Biochemist: The target is a DUF732 domain-containing protein from a Mycobacterium species, possibly one domain of a longer chain. Its sequence is: MEYVYDVMVRRHYNFANPDEAVKYGYGICDNLRGNASYAQIMGDVKRDVMPNDEFAANYLVSYAVNLLCPAQIWQLRNSAAGYQPPAQ
The binder is a nanobody of 120 residues, numbered here straight along the chain rather than by an antibody scheme. The starting design is: QVQLQESGGGLVQPGGSLRLSCTASESTPYIARMGWYRQISGKERELVARIILAFGTTDYSDSVKGRFTITRDNTKNTVYLQMNSLKRGDTAVYYCNARGFRSSDGGEIWGQGTQVTVSS

In silico complex, binder last:
């Protein structure tokens, strides 16, 4: 519930409805459990939400992992070490 | 296993209309986007239209803008392609496509294709 408020109301991501926001967030979580790296998840999310916007993508990824799958925070952080945005 | 079922193709005169549908057999793993590609004989498969399911954002190739519309059924894993003002150059095999977050895990899935023929 807090996740939906944060991504749809507070941050104004244009999710079609709350169910789609939840599915998307758990999709990030499942990808992380499947050993997707931060870079891979960021690439997918940037493509879907706001192409090449590192801040918008990072906020959404962070909201999903922290609020929907906090047990996976360590995987996200470990794979984020040394991350460089594309074209940098 | 996710499978895509396409329907709605056929033979139509120039200026006519067709509606393609594509239904995913399940939504697990997460499907982030669905869309349509086409293959004109002797050419490579090209994007026609796609929709990002989470946001409803659509994208069209320049050759179909204003004539084709992609929509989704909110209650089913189904997308539709409404094709209006069809031209002979639209003759192709149309493939439904669905994609998750990673190409290797619930990645890109293709339908078997449906023929659209625009002819007198």
Which part of the target does it face?

Structural biologist: Mostly a helical surface. Glu20, Lys23, Tyr24, Gly27, Ile28 and Asn31 line one stretch, and Asp44, Arg47 and Asp48 lie on another helical part of the site. Loop residues Asn14, Phe15 and Ala16 border it on one side, Asn35 and Ala36 on another. So there is an aromatic and nonpolar patch with charged groups around it. All three CDR loops of the nanobody reach this site. Everything said here about structures and effects is a model's prediction: plausible, but not tested by experiment.

Biochemist: Take Y30F/G100V first. Position 30 is in CDR1 and position 100 in CDR3. How does the design fare?

Structural biologist: It ranks worse than the parent, which here is the starting design. In the parent, the binder's Tyr30 lies against Lys23, Tyr24 and Gly27 of the target, while Gly100 has no lasting contact. The variant's pose is too uncertain to say what Phe30 or Val100 touches. Phenylalanine keeps the ring but drops the polar hydroxyl, which may matter beside Lys23. With two mutations together, neither can be blamed alone.

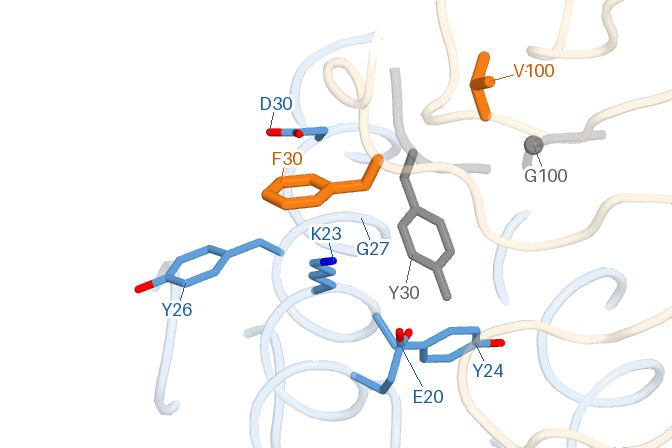
Close-up of Y30F and G100V, with the old side chains in gray, the new ones in orange and target residues, including Lys23, Tyr24 and Gly27, in blue. Only one of the repeated predictions is pictured each time, with dashes for its possible hydrogen bonds; the discussion ignores those that don't recur across predictions.

Biochemist: The parent is still the starting design, then. What about L53P/A54S, side by side in CDR2?

Structural biologist: Computed binding goes down by a large margin. Leu53 makes only marginal contact with Glu20 in the parent. Ala54 does more: it sits against Phe15 and Tyr24, and its backbone hydrogen-bonds with the backbone of Ala16. The model gives no dependable placement for either new residue. Proline is rigid and could disturb this loop, but the pair can't be separated.

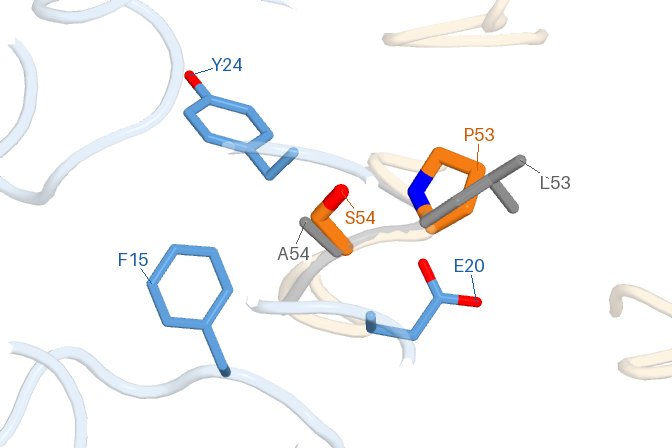
Close-up of L53P and A54S, with Phe15, Glu20 and Tyr24 of the target.

Biochemist: Next, R102S/G107S, both in CDR3, made in the unchanged starting design. What is the prediction?

Structural biologist: This design ranks better, and it becomes the parent. Arg102 originally hydrogen-bonds to Asn31 and to the backbone of Gly34, and rests on Ala36. Ser102 gives those up and hydrogen-bonds to Asp44 instead, through both its side chain and its backbone. A small polar residue may simply suit the spot near Asp44 better than a long arginine. Residue 107 has no lasting target contact before or after, so its share in the gain is unknown.

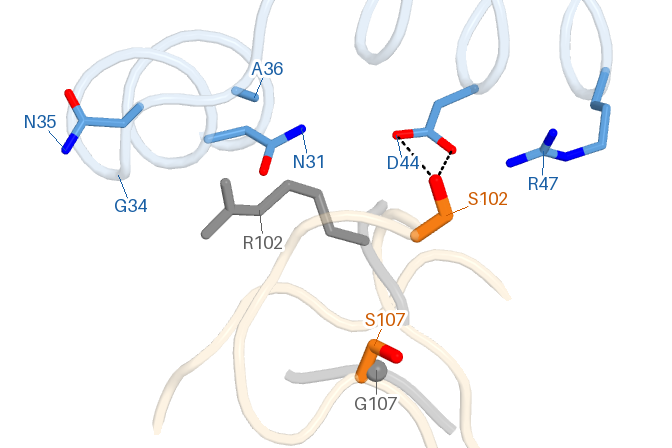
Close-up of R102S and G107S, with Asn31, Gly34, Ala36 and Asp44 among the target residues drawn.

Biochemist: So Ser102 and Ser107 are carried forward. Now F101Y/S102R, which puts the arginine back beside a new tyrosine.

Structural biologist: It is predicted to diminish binding strongly. Phe101 reaches Tyr24, Gly27, Ile28, Asn31 and Asp44 in the parent, and Ser102 hydrogen-bonds to Asp44. Neither Tyr101 nor Arg102 can be placed with confidence. Tyrosine adds a polar hydroxyl to a ring in a largely nonpolar setting, which may be unwelcome, but the return of arginine could equally contribute.

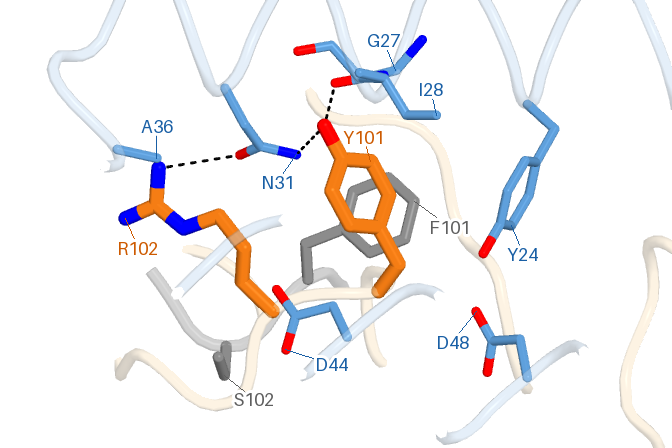
Close-up of F101Y and S102R, with Tyr24, Ile28, Asn31 and Asp44 among the target residues drawn.

Biochemist: F101L is a single mutation, so it isolates that position. What happens when leucine replaces the phenylalanine?

Structural biologist: The design ranks far worse, and here the effect belongs to one mutation. Leu101 still meets Tyr24 and Ile28, but contact with Gly27, Asn31 and Asp44 goes. Losses spread to the neighbors as well: Tyr30 no longer touches Gly27, and the backbone of Ser102 loses its hydrogen bond to Asp44. The likely reason is that leucine, though nonpolar, lacks the broad aromatic ring.

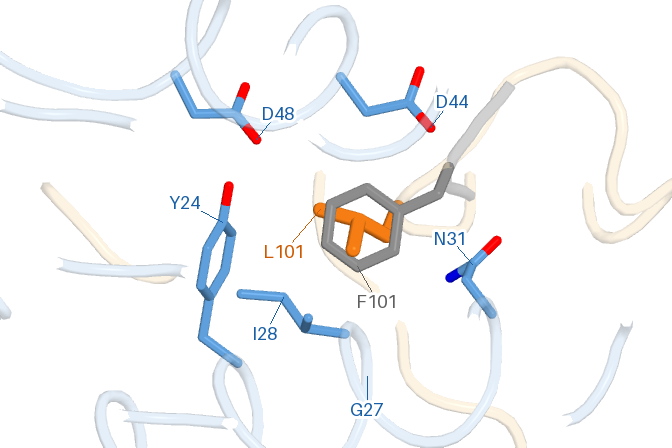
Close-up of F101L, with Tyr24, Gly27, Ile28, Asn31 and Asp44 among the target residues drawn.

Biochemist: And the same leucine with a glycine two residues along, F101L/S103G?

Structural biologist: Computed binding goes down, though the drop isn't classed as large. Leu101 now keeps Tyr24, Gly27, Ile28 and Asp44, missing only Asn31. In the parent, Ser103 hydrogen-bonds to Asn31 and lies against Gln40; Gly103 merely grazes Asn31 and Ala36. The backbone of Ser102 picks up a hydrogen bond to Asn31. Glycine has no side chain with which to replace serine's contacts, yet the contacts don't settle why this pair falls less far than leucine alone.

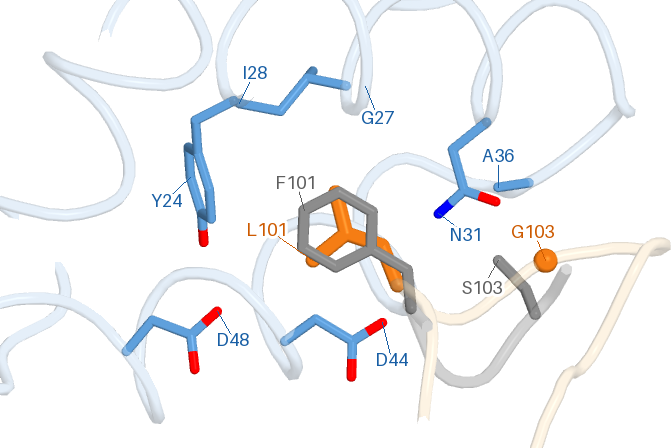
Close-up of F101L and S103G, with Tyr24, Gly27, Ile28, Asn31 and Asp44 among the target residues drawn.

Biochemist: The parent still has Phe101 and Ser103. What does F55I/F101Y do, with one mutation in CDR2 and one in CDR3?

Structural biologist: It ranks far worse. Phe55 lies among Asn14, Phe15, Tyr24, Asp48 and Val49 in the parent, and Phe101 covers the helical patch around Tyr24 and Ile28. The variant's interface is not predicted reliably at either position. Isoleucine is nonpolar but not aromatic, so it may be a poor partner for Phe15. The change at 101 comes with it, so the blame can't be divided.

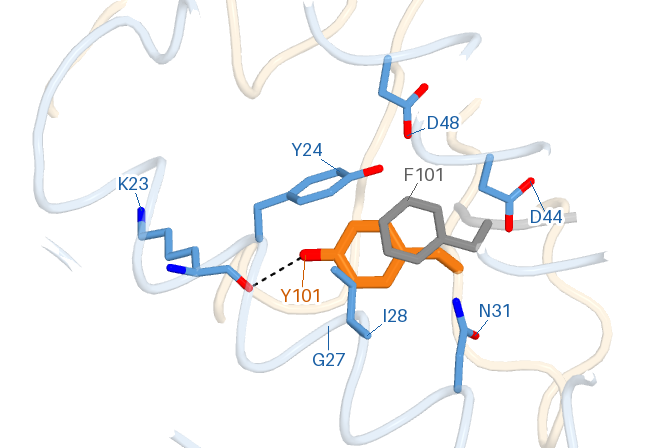
Close-up of F101Y from this design, with Tyr24, Gly27, Ile28, Asn31 and Asp44 among the target residues drawn.

Biochemist: Then F101M/S104A. Methionine is long, flexible and nonpolar, and alanine is serine without its hydroxyl.

Structural biologist: A large fall in predicted binding again. Met101 holds on to Tyr24, Gly27 and Ile28 but leaves Asn31 and Asp44. Ser104 hydrogen-bonds to Asn31 in the parent; Ala104 cannot do so through its side chain and only brushes Gln40. A new hydrogen bond from the backbone of Ser103 to Asp44 doesn't rescue the ranking. The contacts lost at both positions fit the result, without showing which matters more.

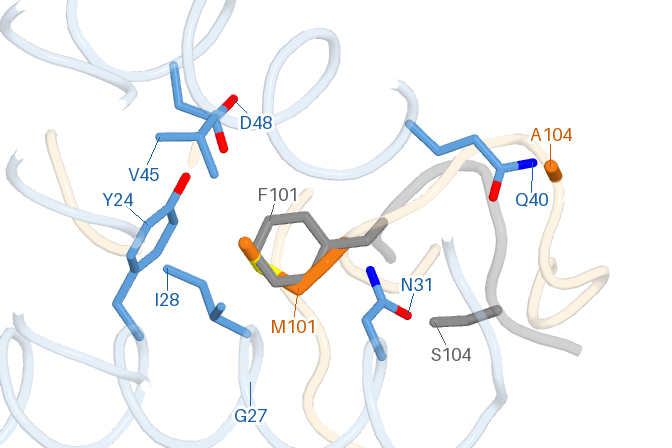
Close-up of F101M and S104A, with Tyr24, Gly27, Ile28, Asn31 and Gln40 among the target residues drawn.

Biochemist: A54F/F55V moves the bulk by one residue in CDR2. Does the loop tolerate that?

Structural biologist: Not according to the prediction, which puts the design far below the parent. The parent has the small Ala54 against Phe15 and Tyr24, next to the large Phe55 among Asn14, Phe15, Tyr24, Asp48 and Val49. After the swap, the model offers no trustworthy position for either side chain. Phenylalanine may be too large for the place alanine occupies, but the loss of the ring at 55 is an equally open explanation.

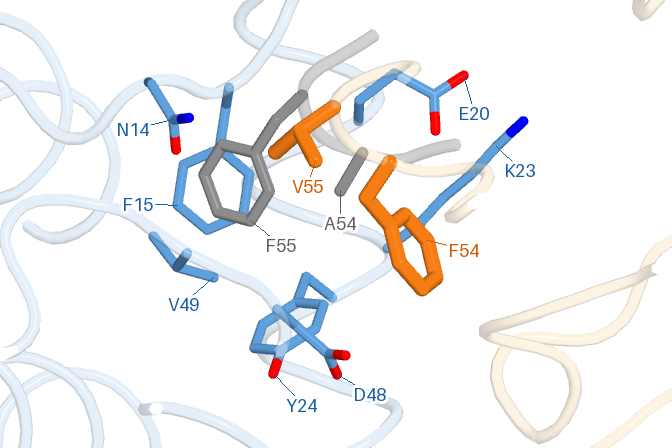
Close-up of A54F and F55V, with Asn14, Phe15, Tyr24, Asp48 and Val49 among the target residues drawn.

Biochemist: Y30R is another single mutation, this time at the CDR1 tyrosine. What is its effect?

Structural biologist: It is predicted to diminish binding greatly. Tyr30 contacts Lys23, Tyr24 and Gly27 in the parent, whereas Arg30 has no clear modelled position. Charge offers a simple reason: arginine and Lys23 are both positive and would be expected to repel each other. As nothing else changes, the loss can be assigned to position 30.

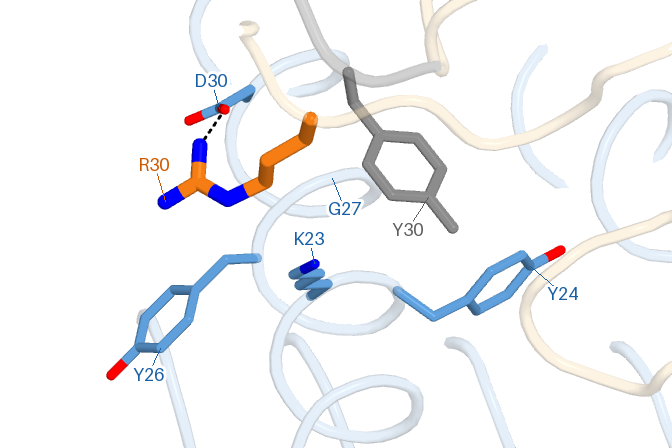
Close-up of Y30R, with Lys23, Tyr24 and Gly27 among the target residues drawn.

Biochemist: Back in CDR3, what about F101V/S104E, made in the same parent?

Structural biologist: The design ranks far worse. It replaces Phe101, with its wide contact from Tyr24 to Asp44, and Ser104, which hydrogen-bonds to Asn31. Where Val101 and Glu104 end up is unclear in the model. Valine is much smaller than phenylalanine and has no ring, so it probably covers less of the patch; any effect of the added negative charge can't be told apart.

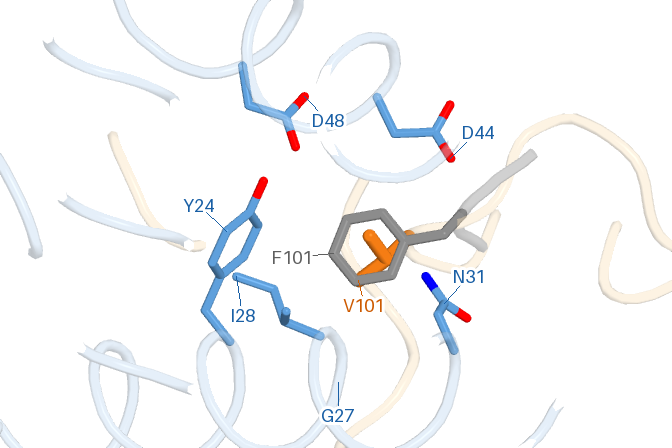
Close-up of F101V, with Tyr24, Gly27, Ile28, Asn31 and Asp44 among the target residues drawn.

Biochemist: And Y30V/S104H, which removes one ring and introduces another elsewhere?

Structural biologist: Computed binding goes down sharply. The parent's Tyr30 rests on Lys23, Tyr24 and Gly27, and its Ser104 hydrogen-bonds to Asn31. Neither Val30 nor His104 is placed well enough to describe new contacts. Valine is too small to cover what tyrosine covers, which may account for part of the loss, but histidine's part remains unknown.

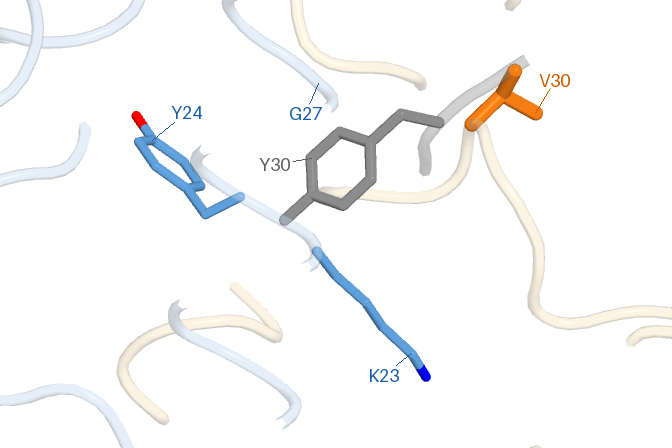
Close-up of Y30V, with Lys23, Tyr24 and Gly27 of the target.

Biochemist: F101Y/S103G combines two replacements already seen in other pairs. Does this combination behave differently?

Structural biologist: It too ranks far below the parent, but the contacts are easier to read. Tyr101 hydrogen-bonds to the backbone of Tyr24 and touches Tyr24 and Gly27, while phenylalanine's contacts with Ile28, Asn31 and Asp44 disappear. Gly103 has only faint contact with Asn31, Gln40 and Asp44, in place of serine's hydrogen bond to Asn31 and its packing against Gln40. One new hydrogen bond apparently doesn't make up for the contacts lost across the pair.

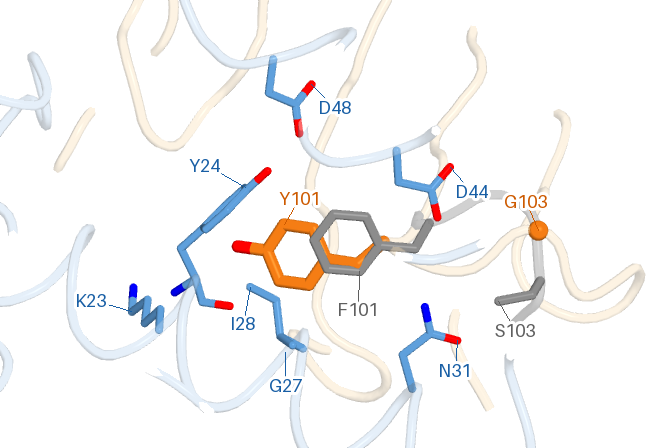
Close-up of F101Y and S103G, with Tyr24, Gly27, Ile28, Asn31 and Asp44 among the target residues drawn.

Biochemist: Next is A54V/S104Y: a slightly larger nonpolar residue in CDR2 and a much larger aromatic one in CDR3.

Structural biologist: Binding is predicted to drop heavily. Ala54 sits against Phe15 and Tyr24 and shares a backbone hydrogen bond with Ala16, while Ser104 hydrogen-bonds to Asn31. The model is unsure of both replacements. Both are bulkier than what they replace, so crowding is a reasonable guess, though it can't be pinned on one position.

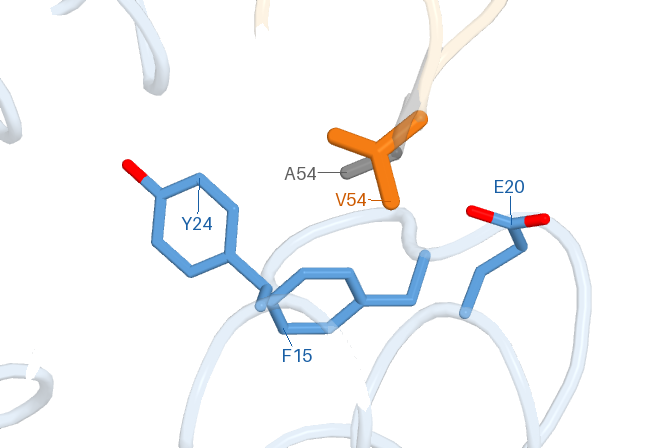
Close-up of A54V, with Phe15, Glu20 and Tyr24 of the target.

Biochemist: T28D/G56N comes next, one mutation in CDR1 and one in CDR2, in the parent with Ser102 and Ser107. What is predicted?

Structural biologist: This one ranks better, and it becomes the new parent. Yet the interface says little about why. Residue 28 has no lasting target contact as threonine or as aspartate. Gly56 has none either, and Asn56 gains only a light touch on Ala16. The contacts don't explain the improvement, and the two mutations can't be credited separately.

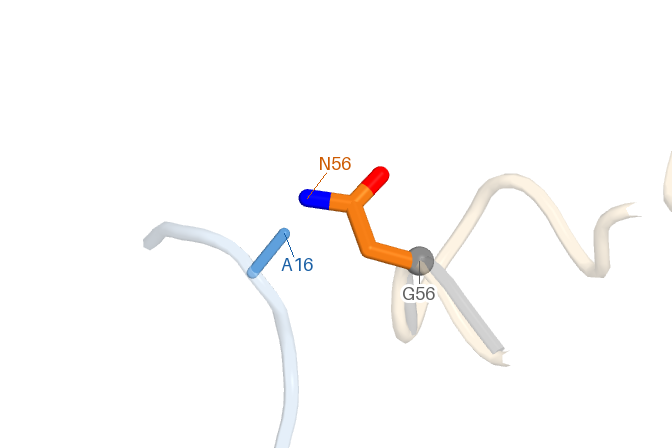
Close-up of G56N, with Ala16 of the target.

Biochemist: The parent now carries Asp28, Asn56, Ser102 and Ser107. How does Y30W/F55Y do in it?

Structural biologist: Far worse in the ranking. Here Tyr30 meets Lys23, Tyr24 and Gly27, and Phe55 lies against Asn14, Phe15, Asp48 and Val49's neighborhood. Both replacements are aromatic, but neither has a reliable modelled pose. An aromatic ring by itself therefore seems insufficient: tryptophan is larger than tyrosine, and tyrosine is more polar than phenylalanine. Which change does the harm is not resolved.

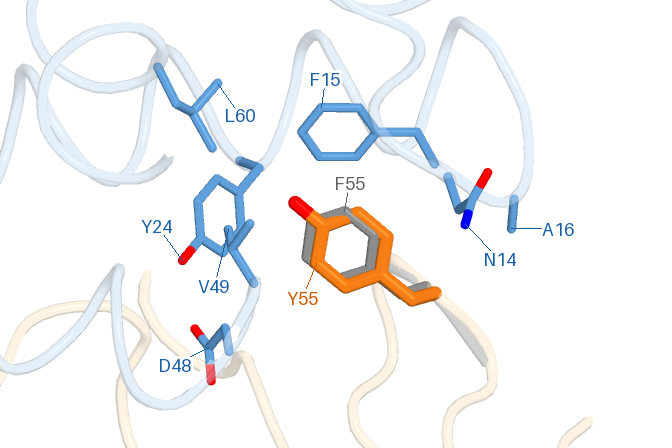
Close-up of F55Y, with the variant laid onto the parent's pose and Asn14, Phe15, Tyr24, Asp48 and Val49 among the target residues drawn.

Biochemist: And Y30W/A54Q, with the same tryptophan but a different CDR2 partner?

Structural biologist: Computed binding again goes down by a wide margin. The parent's Tyr30 contacts are at stake, together with Ala54's packing on Phe15 and Tyr24 and its backbone hydrogen bond with Ala16. The prediction leaves both new side chains unsettled. Glutamine is longer and more polar than alanine, a doubtful match for two aromatic neighbors, but tryptophan may be responsible too.

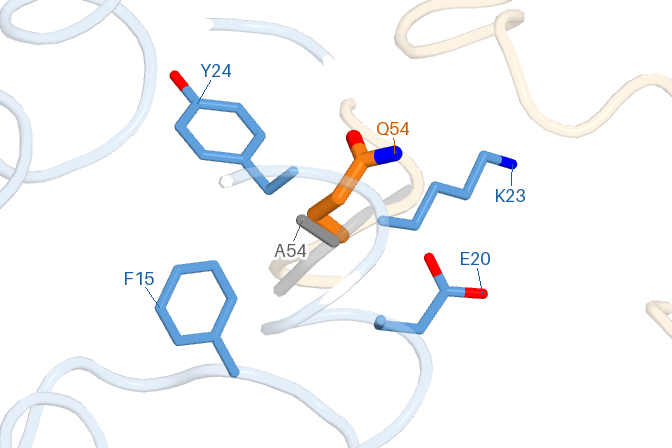
Close-up of A54Q, with Phe15, Glu20, Lys23 and Tyr24 of the target.

Biochemist: G100V returns, now without Y30F and in the current parent. What does it do alone?

Structural biologist: It is predicted to boost binding, so Val100 joins the parent. Val100 itself hardly meets the target, with just a slight contact to Asp44. The larger change is next door: the binder's Arg99 gains salt bridges with Asp44 and Asp48 and packs on Arg47. Arg33 gives up its own salt bridge with Asp48 and its place near the like-charged Arg47. Pairing one arginine with two acidic residues plausibly favors binding, though the contacts don't show how valine brings this about.

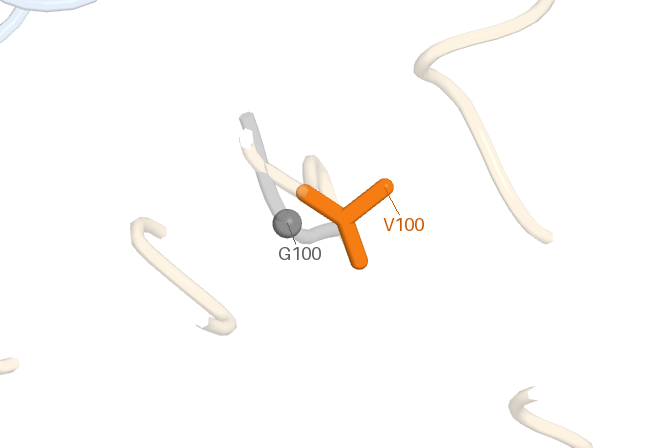
Close-up of G100V, with no target residue close enough to be drawn.

Biochemist: Now L53G/F101Q in that updated parent. Does it change the picture?

Structural biologist: It ranks far worse, and the parent stands. Leu53 has only a faint contact with Glu20, whereas Phe101 spans Tyr24, Gly27, Ile28, Asn31 and Asp44. Neither Gly53 nor Gln101 can be located with confidence. Glutamine is polar and has no ring, so it is probably a poor substitute on this patch, but the glycine's effect isn't separated from it.

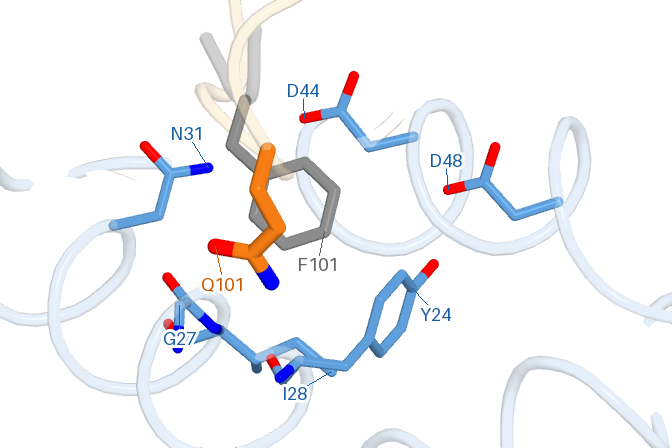
Close-up of F101Q, with the variant laid onto the parent's pose and Tyr24, Gly27, Ile28, Asn31 and Asp44 among the target residues drawn.

Biochemist: Which design is the best overall, and what does it contain?

Structural biologist: The best is the parent that carries T28D, G56N, G100V, R102S and G107S. It ranks far better than the starting design, and its interface is predicted with confidence. Its sequence is: QVQLQESGGGLVQPGGSLRLSCTASESDPYIARMGWYRQISGKERELVARIILAFNTTDYSDSVKGRFTITRDNTKNTVYLQMNSLKRGDTAVYYCNARVFSSSDGSEIWGQGTQVTVSS

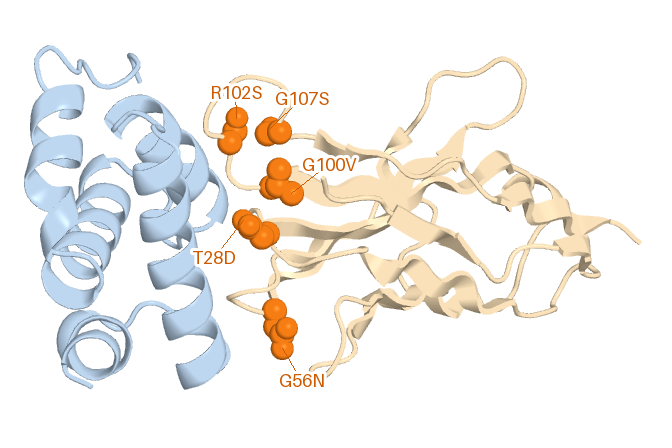
The whole final complex, with the target in pale blue, the binder in pale orange and the side chains that differ from the start as orange spheres.

Biochemist: What, then, does this target want from a binder?

Structural biologist: Above all, the predictions favor phenylalanine at 101, lying over Tyr24, Gly27, Ile28, Asn31 and Asp44. Leucine alone costs a great deal there, and no design with tyrosine, methionine, valine or glutamine holds up, though those always come with a second mutation. Tyrosine is favored at 30, against Lys23, Tyr24 and Gly27. Arginine is clearly disfavored; phenylalanine, valine and tryptophan also appear only in losing pairs.

In CDR2, the predictions favor a small alanine at 54, beside Phe15 and Tyr24, and phenylalanine at 55, near Phe15 and Asp48. Every replacement at either position ranks worse, but none is tested alone. Leu53 is less certain still, since it has little contact and changes only alongside a more involved residue.

Around the acidic residues, the predictions favor Arg99 paired with Asp44 and Asp48, with valine at 100, and a small serine at 102 near Asp44. Serines at 103 and 104 look worth keeping, but their replacements are never isolated. Asp28 and Asn56 help as a pair for reasons the contacts don't reveal. Ile52, against Asp48, and Arg72, in a salt bridge with Glu20, also belong to the interface, but no mutation probes them.

What to avoid, then, is positive charge beside Lys23, loss of the ring at 101, and, more tentatively, bulk or added polarity at 54.